# Substitutions in a minibinder against an SGNH hydrolase-type esterase

The target is an SGNH hydrolase-type esterase domain-containing protein from unclassified Dehalococcoidia.

Target sequence: MTTATVTSGADFRRVIFLHHSTGASLIEQGDVRQRLTGLGYEFYDHGYNDDGLVLADGTWTGRNFDVPDDNTDPDGFADIFAQPLQDPPDNTFSHLMQYDVIAFKSCFPVSDIQSDDQLAEYKSYYLSIRDRIDQYPNKIFIVVTPPPQVAAYTDPEAAARARAFANWLTSDEYLNGHPNVFTFDFFDLLADPSTNTLRTDYQTDEYDAHPNELANRTIGPPFADFIDQAIKTYTAG

Starting binder sequence: DRRREFLRFLQRLMDKMNPEDRPHVKELIRKFKEFFNKNSDDGDLDDEEFDRAFEEFEEEAEEIEKKMKNRNKERRR

Co-folded model of the target and the binder:
């Protein structure tokens, strides 16, 4: 029996990554676009509205998805995913839904979680996002956990809650029963396990939470490979 | 509270800044943390003096953001 009738990678060829500055550095310094292109995908990315959409060939378009308040915090993503699906696309969600695989992440400001109540709020936003995702089994969604803060901008309890949030997003509690949702644990790859802040060997300096070039070179290839593996896993199953 | 909201604003500026502009925000954060640590523990400022000093940090952050937005427009043109 042949498996030639299994949907080819062509059904999940167009990948979009909605991110901010830490995603931009990961893509550029981690060779993510070229690696995914070599695997047969079209990798698009979108940063802040001023940066806008970058095409699979690396062309900057000057166009954008009108990200509300230019916000990729958990509440901002919940707002995006609550938007109506429109044809032609006329909001952020509808633009994202023109792609086959949607990866998205918050940035390091999120990884300073002030209280158990705030942690619970963040989880509730991602539960609402998952409820919306469940309506679209023809798409693949990749949650990228927020990168850690540096010690200068957080405290041990707030950083531990950021770790707990990342751990929850990778857990069976979030993922089990939702086969088109995958989580890439960017936080864990970047954070010192003892402090839950950015590893010192991944820092440019103590006041900058942007991972350095070593971090991006180290993590970019696994990120690209994770996207490929998520697609293969979903389409094989 | 106001301190945490301001630090989060500064972190959003760091997230938005081009690499060459980040030193401006980092220096402001360093000065603010020193100000807050000194004055929250044993500072000589009364509440109104503290609030005015805090407002000066907030105004400086807004000026940095304004300068960044103008520079980003120039790069895009």
């Amino acid at each position: 029996m042949t498996t030639a009738t299994v949907t080819s990678g062509a059904d999940f060829r167009r990948v979009i990554f909605l991110h901010h500055s830490t995603g931009a550095s990961l893509i550029e310094q981690g060779d993510v676009r070229q690696r995914l292109t070599g695997l047969g995908y079209e990798f698009y990315d979108h940063g802040y509205n001023d940066d806008g959409l970058v095409l699979a060939d690396g062309t900057w378009t000057g166009r954008n998805f009108d990200v509300p308040d230019d916000n990729t915090d958990p509440d901002g993503f919940a707002d995006i995913f609550a938007q109506p699906l429109q044809d032609p696309p006329d909001n952020t969600f509808s633009h994202l839904m023109q792609y086959d695989v949607i990866a998205f992440k918050s940035c390091f400001p999120v990884s300073d979680i002030q209280s158990d109540d705030q942690l619970a709020e963040y989880k509730s936003y991602y539960l609402s996002i998952r409820d919306r995702i469940d309506q679209y089994p023809n798409k693949i969604f990749i949650v990228v956990t927020p990168p850690p803060q540096v010690a200068a901008y957080t405290d041990p309890e707030a950083a531990a809650r950021a770790r707990a949030f990342a751990n929850w997003l990778t857990s069976d509690e979030y993922l089990n029963g939702h086969p088109n949702v995958f989580t890439f644990d960017f936080f864990d790859l970047l954070a010192d396990p003892s402090t839950n802040t950015l590893r010192t060997d991944y820092q440019t300096d103590e006041y900058d939470a942007h991972p350095n070039e070593l971090a991006n070179r180290t993590i970019g290839p696994p990120f690209a490979d994770f996207i490929d593996q998520a697609i293969k896993t979903y389409t094989a199953g | 509270d106001r301190r945490r909201e301001f630090l989060r604003f500064l972190q959003r500026l760091m997230d938005k800044m081009n690499p060459e502009d980040r030193p401006h925000v980092k220096e402001l954060i360093r000065k603010f943390k020193e100000f807050f640590n000194k004055n929250s523990d044993d500072g000589d400022l009364d509440d109104e003096e503290f609030d005015r000093a805090f407002e000066e940090f907030e105004e400086e952050a807004e000026e940095i953001e304004k300068k960044m937005k103008n520079r980003n427009k120039e790069r895009r043109r």

All structures and outcomes here were computed, and none was measured by experiment.

## D15W+R30V

Introducing D15W+R30V lowered predicted binding relative to the starting design. D15, in the binder's first helix, had hydrogen-bonded to the target's H20, S21 and Y48. Tryptophan lay against more of the surrounding surface, including F108 and P109, but kept a hydrogen bond only to Y48. In the second helix, V30 lost the arginine's contact with target Y207. The added bulk may have been a poor trade for polar bonds, though either substitution could have been responsible.

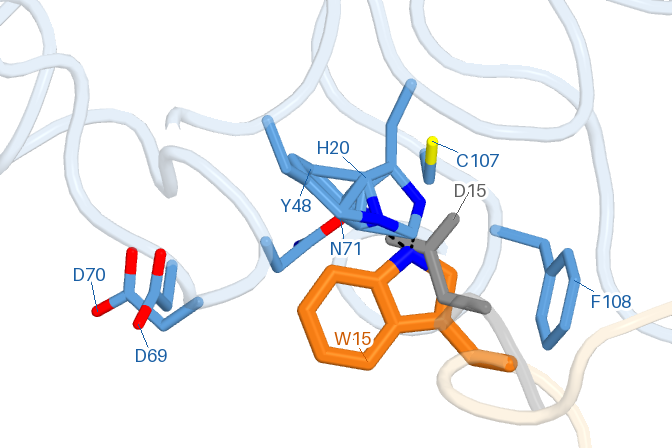
D15W, with the old side chain in gray, the new one in orange and target residues, including H20, Y48, C107 and F108, in blue. In every panel, a dashed line is a polar contact in that particular model; the text goes by what most predictions agree on, which may be fewer bonds.

## R22Q+R76M

For R22Q+R76M, predicted binding was much lower. R22, in the second helix, had rested against the target's H210 and hydrogen-bonded to it, whereas the shorter glutamine bonded to Y48 instead. R76, near the end of the third helix, had donated a hydrogen bond to the backbone of target D50. Methionine cannot do that, and it found no lasting partner. Both losses could have contributed.

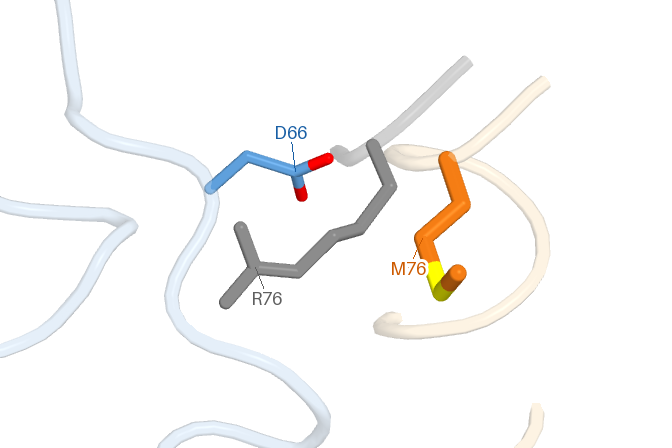
R76M near target D66, with the old binder overlaid on the new model.

## Q11S

The Q11S mutant was scored against the running best, still the starting design, and its predicted binding was judged better. Q11, in the first helix, had touched the target's F108, P109 and Y153 and hydrogen-bonded to Q149. Serine kept the Q149 bond and the Y153 contact, while binder D15 picked up F108 and P109. The smaller side chain may have let the helix settle more comfortably while still supplying a polar partner for Q149. Q11S was carried forward.

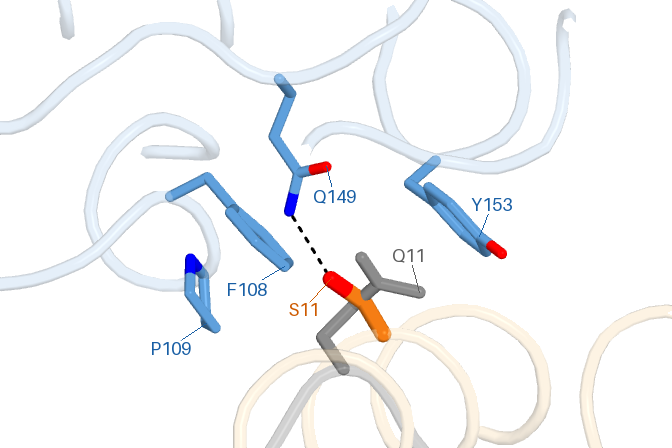
Q11S with target F108, P109, Q149 and Y153.

## D15L+R76Y

With D15L+R76Y, binding dropped sharply, per the model. Leucine preserved the binder's contacts with target C107, F108 and P109, but could not make the aspartate's side-chain hydrogen bonds to S21 and Y48. Tyrosine at 76 gave up the salt bridge that arginine made with target D50 in the running best. Leucine is close to aspartate in size, which suggests that filling this space was not enough, although the change at 76 clouded the comparison.

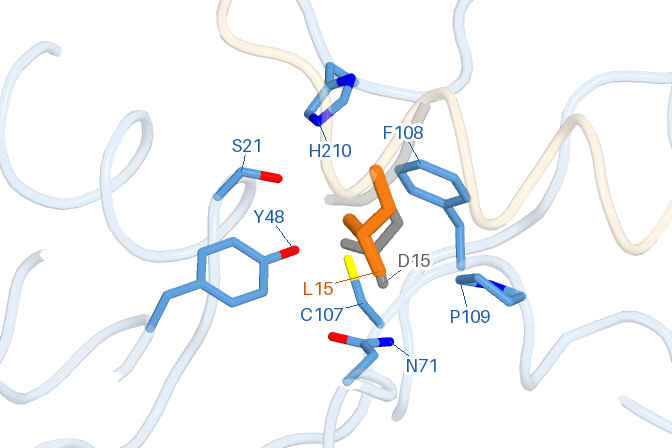
D15L among target S21, Y48, C107, F108 and P109.

## N37R

Introducing N37R greatly lowered predicted binding. Neither asparagine nor arginine at this second-helix position made a lasting contact with the target. Even so, the binder shifted, losing the salt bridge from its R4 to target D112 and the contact from its M14 to target F108. The local contacts did not explain why it moved.

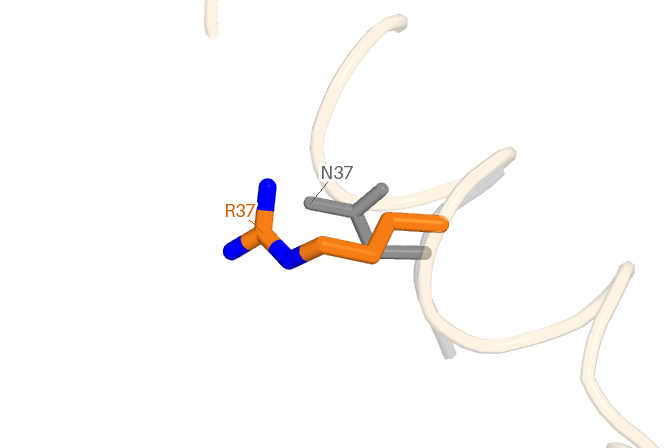
N37R, with the old binder overlaid on the new model and no target residue close enough to draw.

## D15I+K26M

For D15I+K26M, modelled binding was far lower. Like leucine, isoleucine at 15 touched the target's C107, F108 and P109 but lacked the bonds to S21 and Y48. In the second helix, methionine replaced the salt bridges from K26 to target D205 and D208 with packing against D205 and Y207. Binder R22 also left H210 and paired with D208. Another setback on replacing D15 suggested that its polar bonds mattered, though it was never changed alone.

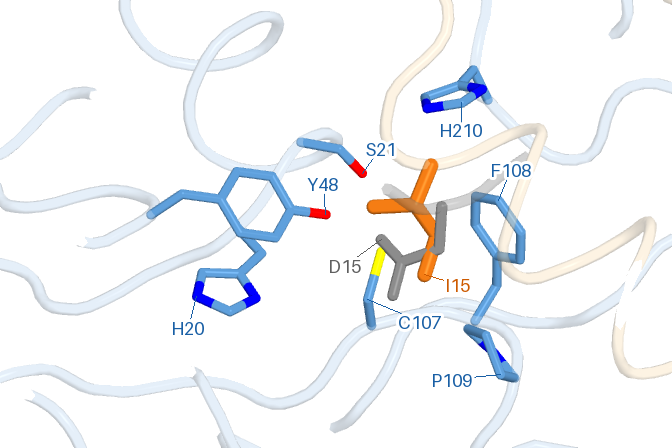
D15I with target H20, S21, Y48, C107, F108, P109 and H210.

## R4M+E5D

The R4M+E5D mutant was compared with the running best, and its predicted binding was judged much worse. R4, at the start of the first helix, had formed salt bridges with the target's D112 and D155 and a hydrogen bond with Q114. Methionine only leaned on Y153, although binder R8 took up a salt bridge with D155. Position 5 had no stable target contact before or after. Losing a positive charge beside the target's aspartates seemed the likelier cause, but aspartate also suits a helix less well than glutamate.

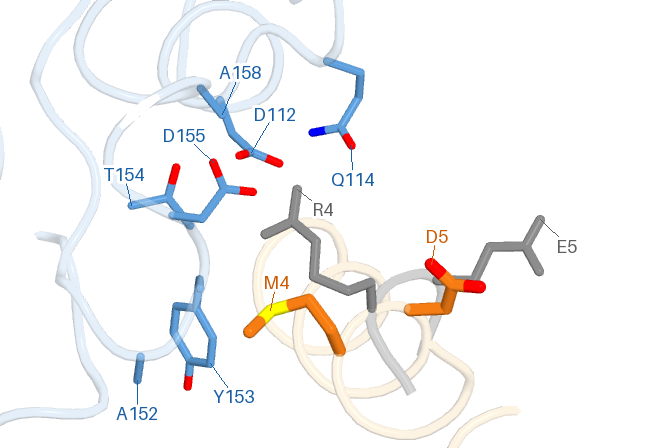
R4M+E5D near target D112, Q114, Y153 and D155.

## R22T+K26E

With R22T+K26E, binding fell, per the model. Both positions lost their hold on the target. Threonine was probably too short to reach H210, and glutamate brought a negative charge to where lysine had paired with the target's acidic D205 and D208. Repulsion was plausible, but its effect could not be separated from the loss of R22.

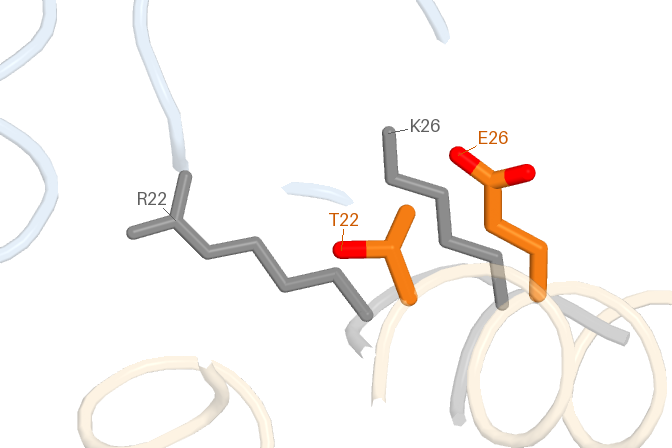
R22T+K26E, with the old binder overlaid on the new model and no target residue near enough to draw.

## R22F+R76I

Introducing R22F+R76I reduced predicted binding by a large margin. Phenylalanine still lay against the target's H210 but could not supply arginine's hydrogen bond. Isoleucine at 76 lost contact with target D50, and binder R4 lost its salt bridge to D112. Packing alone may not have satisfied H210, although here too R22 was replaced alongside another residue.

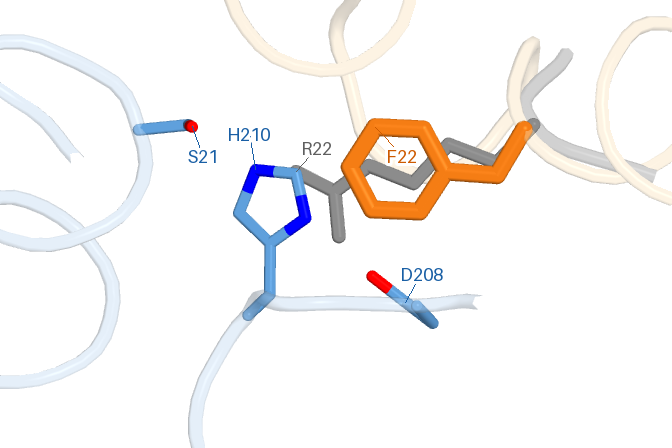
R22F with target S21, D208 and H210.

## E58R

For E58R, predicted binding was essentially steady. This third-helix position made no persistent target contact with either charge, which probably explains why the reversal was tolerated. Binder M14 lost its contact with target F108 at no evident cost. The substitution was not kept.

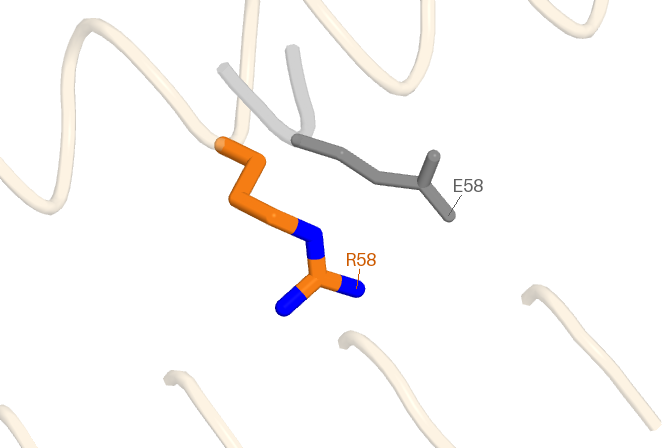
E58R, with no target residue close enough to draw.

## K26Y

The K26Y mutant was scored against the running best, and its predicted binding was judged about equivalent. Tyrosine still lay against the target's D205 and D208, exchanging lysine's salt bridges for a hydrogen bond to D208. Because this substitution came alone, it indicated that position 26 did not need a positive charge, despite its acidic neighbors. The running best was unchanged.

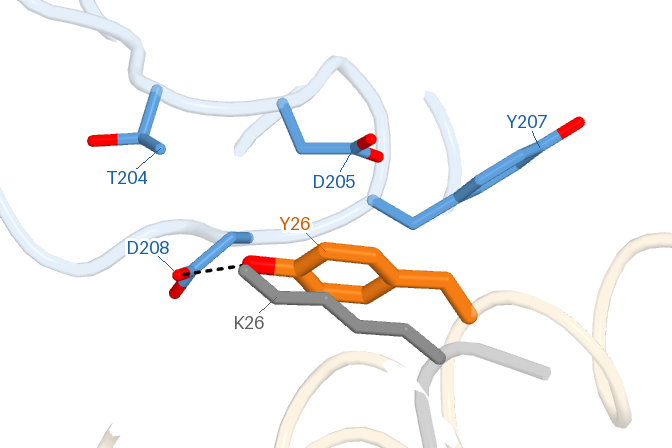
K26Y with target T204, D205, Y207 and D208.

## K26I+I29A

With K26I+I29A, binding rose, per the model. Isoleucine at 26 gave up the salt bridges but packed against the target's Y207 as well as D205 and D208. About a helical turn away, alanine at 29 kept the contacts with target Y153 and Y207 using a much smaller side chain. Binder R30 gained a salt bridge to D205.

The pair may have fitted the second helix more snugly around Y207 while R30 took over the charge pairing. Neither substitution was tested alone, and both joined Q11S in the running best.

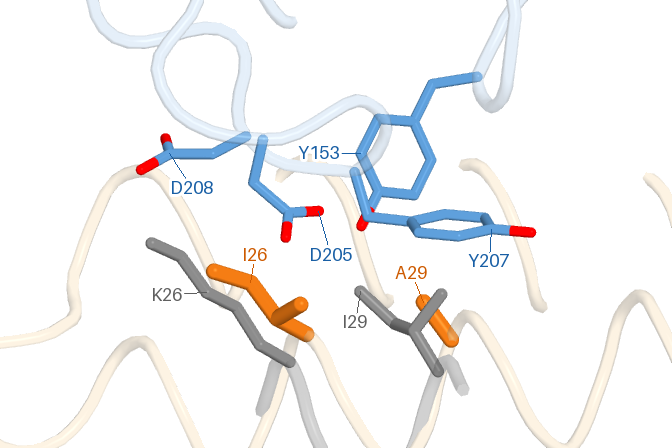
K26I+I29A with target Y153, D205, Y207 and D208.

## S11W+K16M

Introducing S11W+K16M lowered predicted binding substantially. Tryptophan touched the target's Q149 and Y153 but lost serine's hydrogen bond to Q149, and binder R8 lost its bond to Q114. Position 16 only grazed target Y48, whether as lysine or methionine. The contacts therefore pointed toward a large ring at 11 with no polar partner, without ruling out K16M.

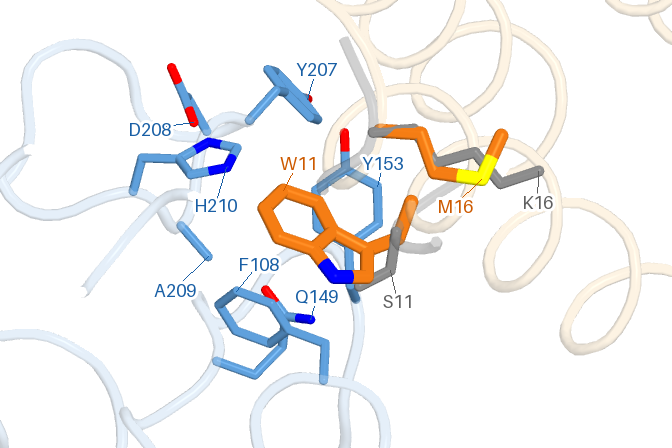
S11W+K16M with target residues including F108, Q149, Y153 and H210.

## S11Y+I26L

For S11Y+I26L, modelled binding was about level. Tyrosine also lost the Q149 hydrogen bond, but it made a new one to target D112 and lay against P109, Q149 and Y153. Leucine at 26 touched the same target residues as isoleucine. Position 11 could evidently accept a large ring, perhaps because this one found a polar partner. Neither substitution was kept.

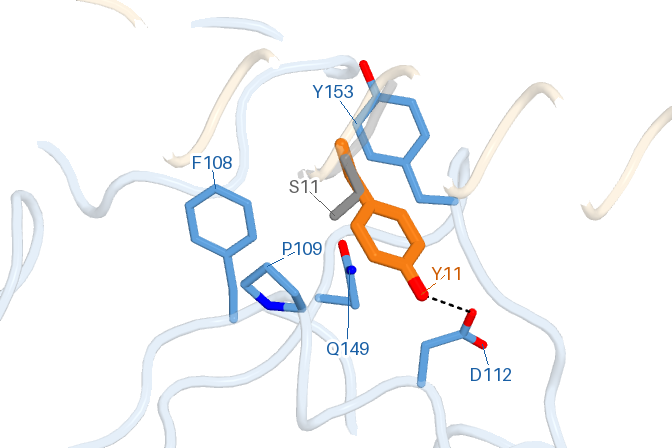
S11Y with target F108, P109, D112, Q149 and Y153.

## I26V+R76V

The I26V+R76V mutant was judged roughly equivalent to the running best in predicted binding. The shorter valine at 26 still touched the target's D205 and Y207 but no longer reached D208. V76 lost contact with target D50, while the binder's neighboring R77 formed a salt bridge with D51 that may have compensated. R76 thus appeared replaceable here, a reason not to blame the earlier drops on it alone. The running best stayed as it was.

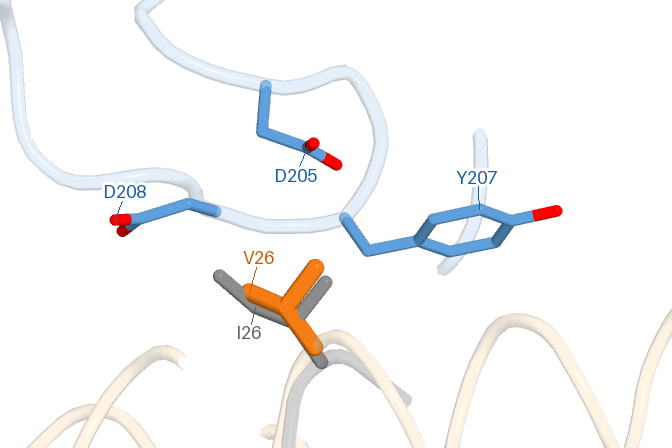
I26V with target D205, Y207 and D208.

## R12Y+A29L

With R12Y+A29L, binding held about steady, per the model. In the first helix, tyrosine replaced arginine's salt bridge to target D73 with a hydrogen bond and maintained the contact with P109. Leucine at 29 touched target Y153 and Y207, as alanine had. This suggested that D73 could accept a neutral donor and that position 29 did not have to be small. The pair was not carried forward.

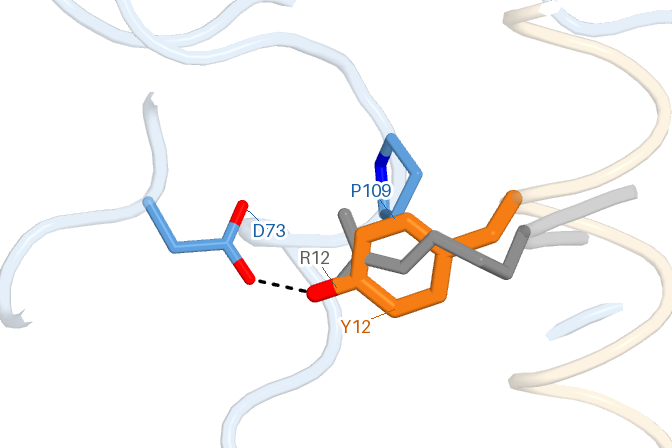
R12Y with target D73 and P109.

## The final design

The best design overall carried Q11S+K26I+I29A. Its predicted binding was far better than that of the starting design, and its interface was modelled with confidence.

Final binder sequence: DRRREFLRFLSRLMDKMNPEDRPHVIELARKFKEFFNKNSDDGDLDDEEFDRAFEEFEEEAEEIEKKMKNRNKERRR

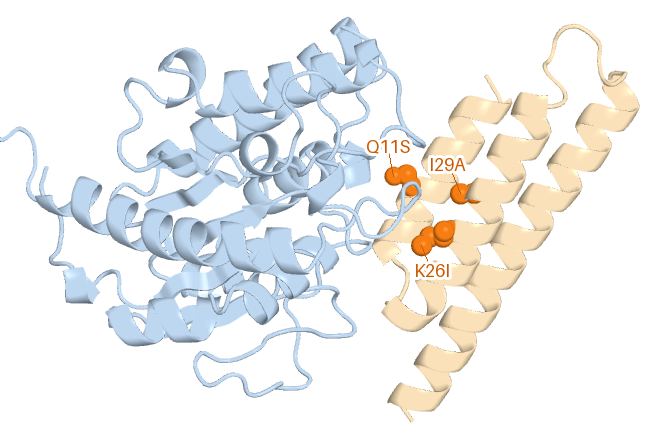
The whole final complex, with the target in pale blue, the binder in pale orange and the side chains that differ from the start as orange spheres.

## What this target wants from a binder

The predictions favored an interface carried mainly by the first two helices, with polar anchors preserved. These were binder D15 by the target's S21 and Y48, R22 against H210, and R4 near D155. Every mutant that replaced one of them fared worse, though always with a second substitution present. In the final model, binder R8 also bonded to target Q114, M14 rested on F108 and D208, and R30 paired with D205.

At binder position 11, the predictions favored serine, which kept a hydrogen bond to target Q149 with little bulk. Tyrosine was tolerated both there and at 12, each time with a hydrogen bond to a target aspartate. Along the target's D205, Y207 and D208, the preferred combination was isoleucine at 26 with alanine at 29, although leucine or valine at 26 and leucine at 29 appeared in comparable designs. R76 looked less essential, at least when R77 could engage the same acidic loop.

The predictions argued against hydrophobic replacements for the polar anchors and, more tentatively, against glutamate at 26 and tryptophan at 11. They also disfavored arginine at 37, a position that mattered without any lasting contact with the target.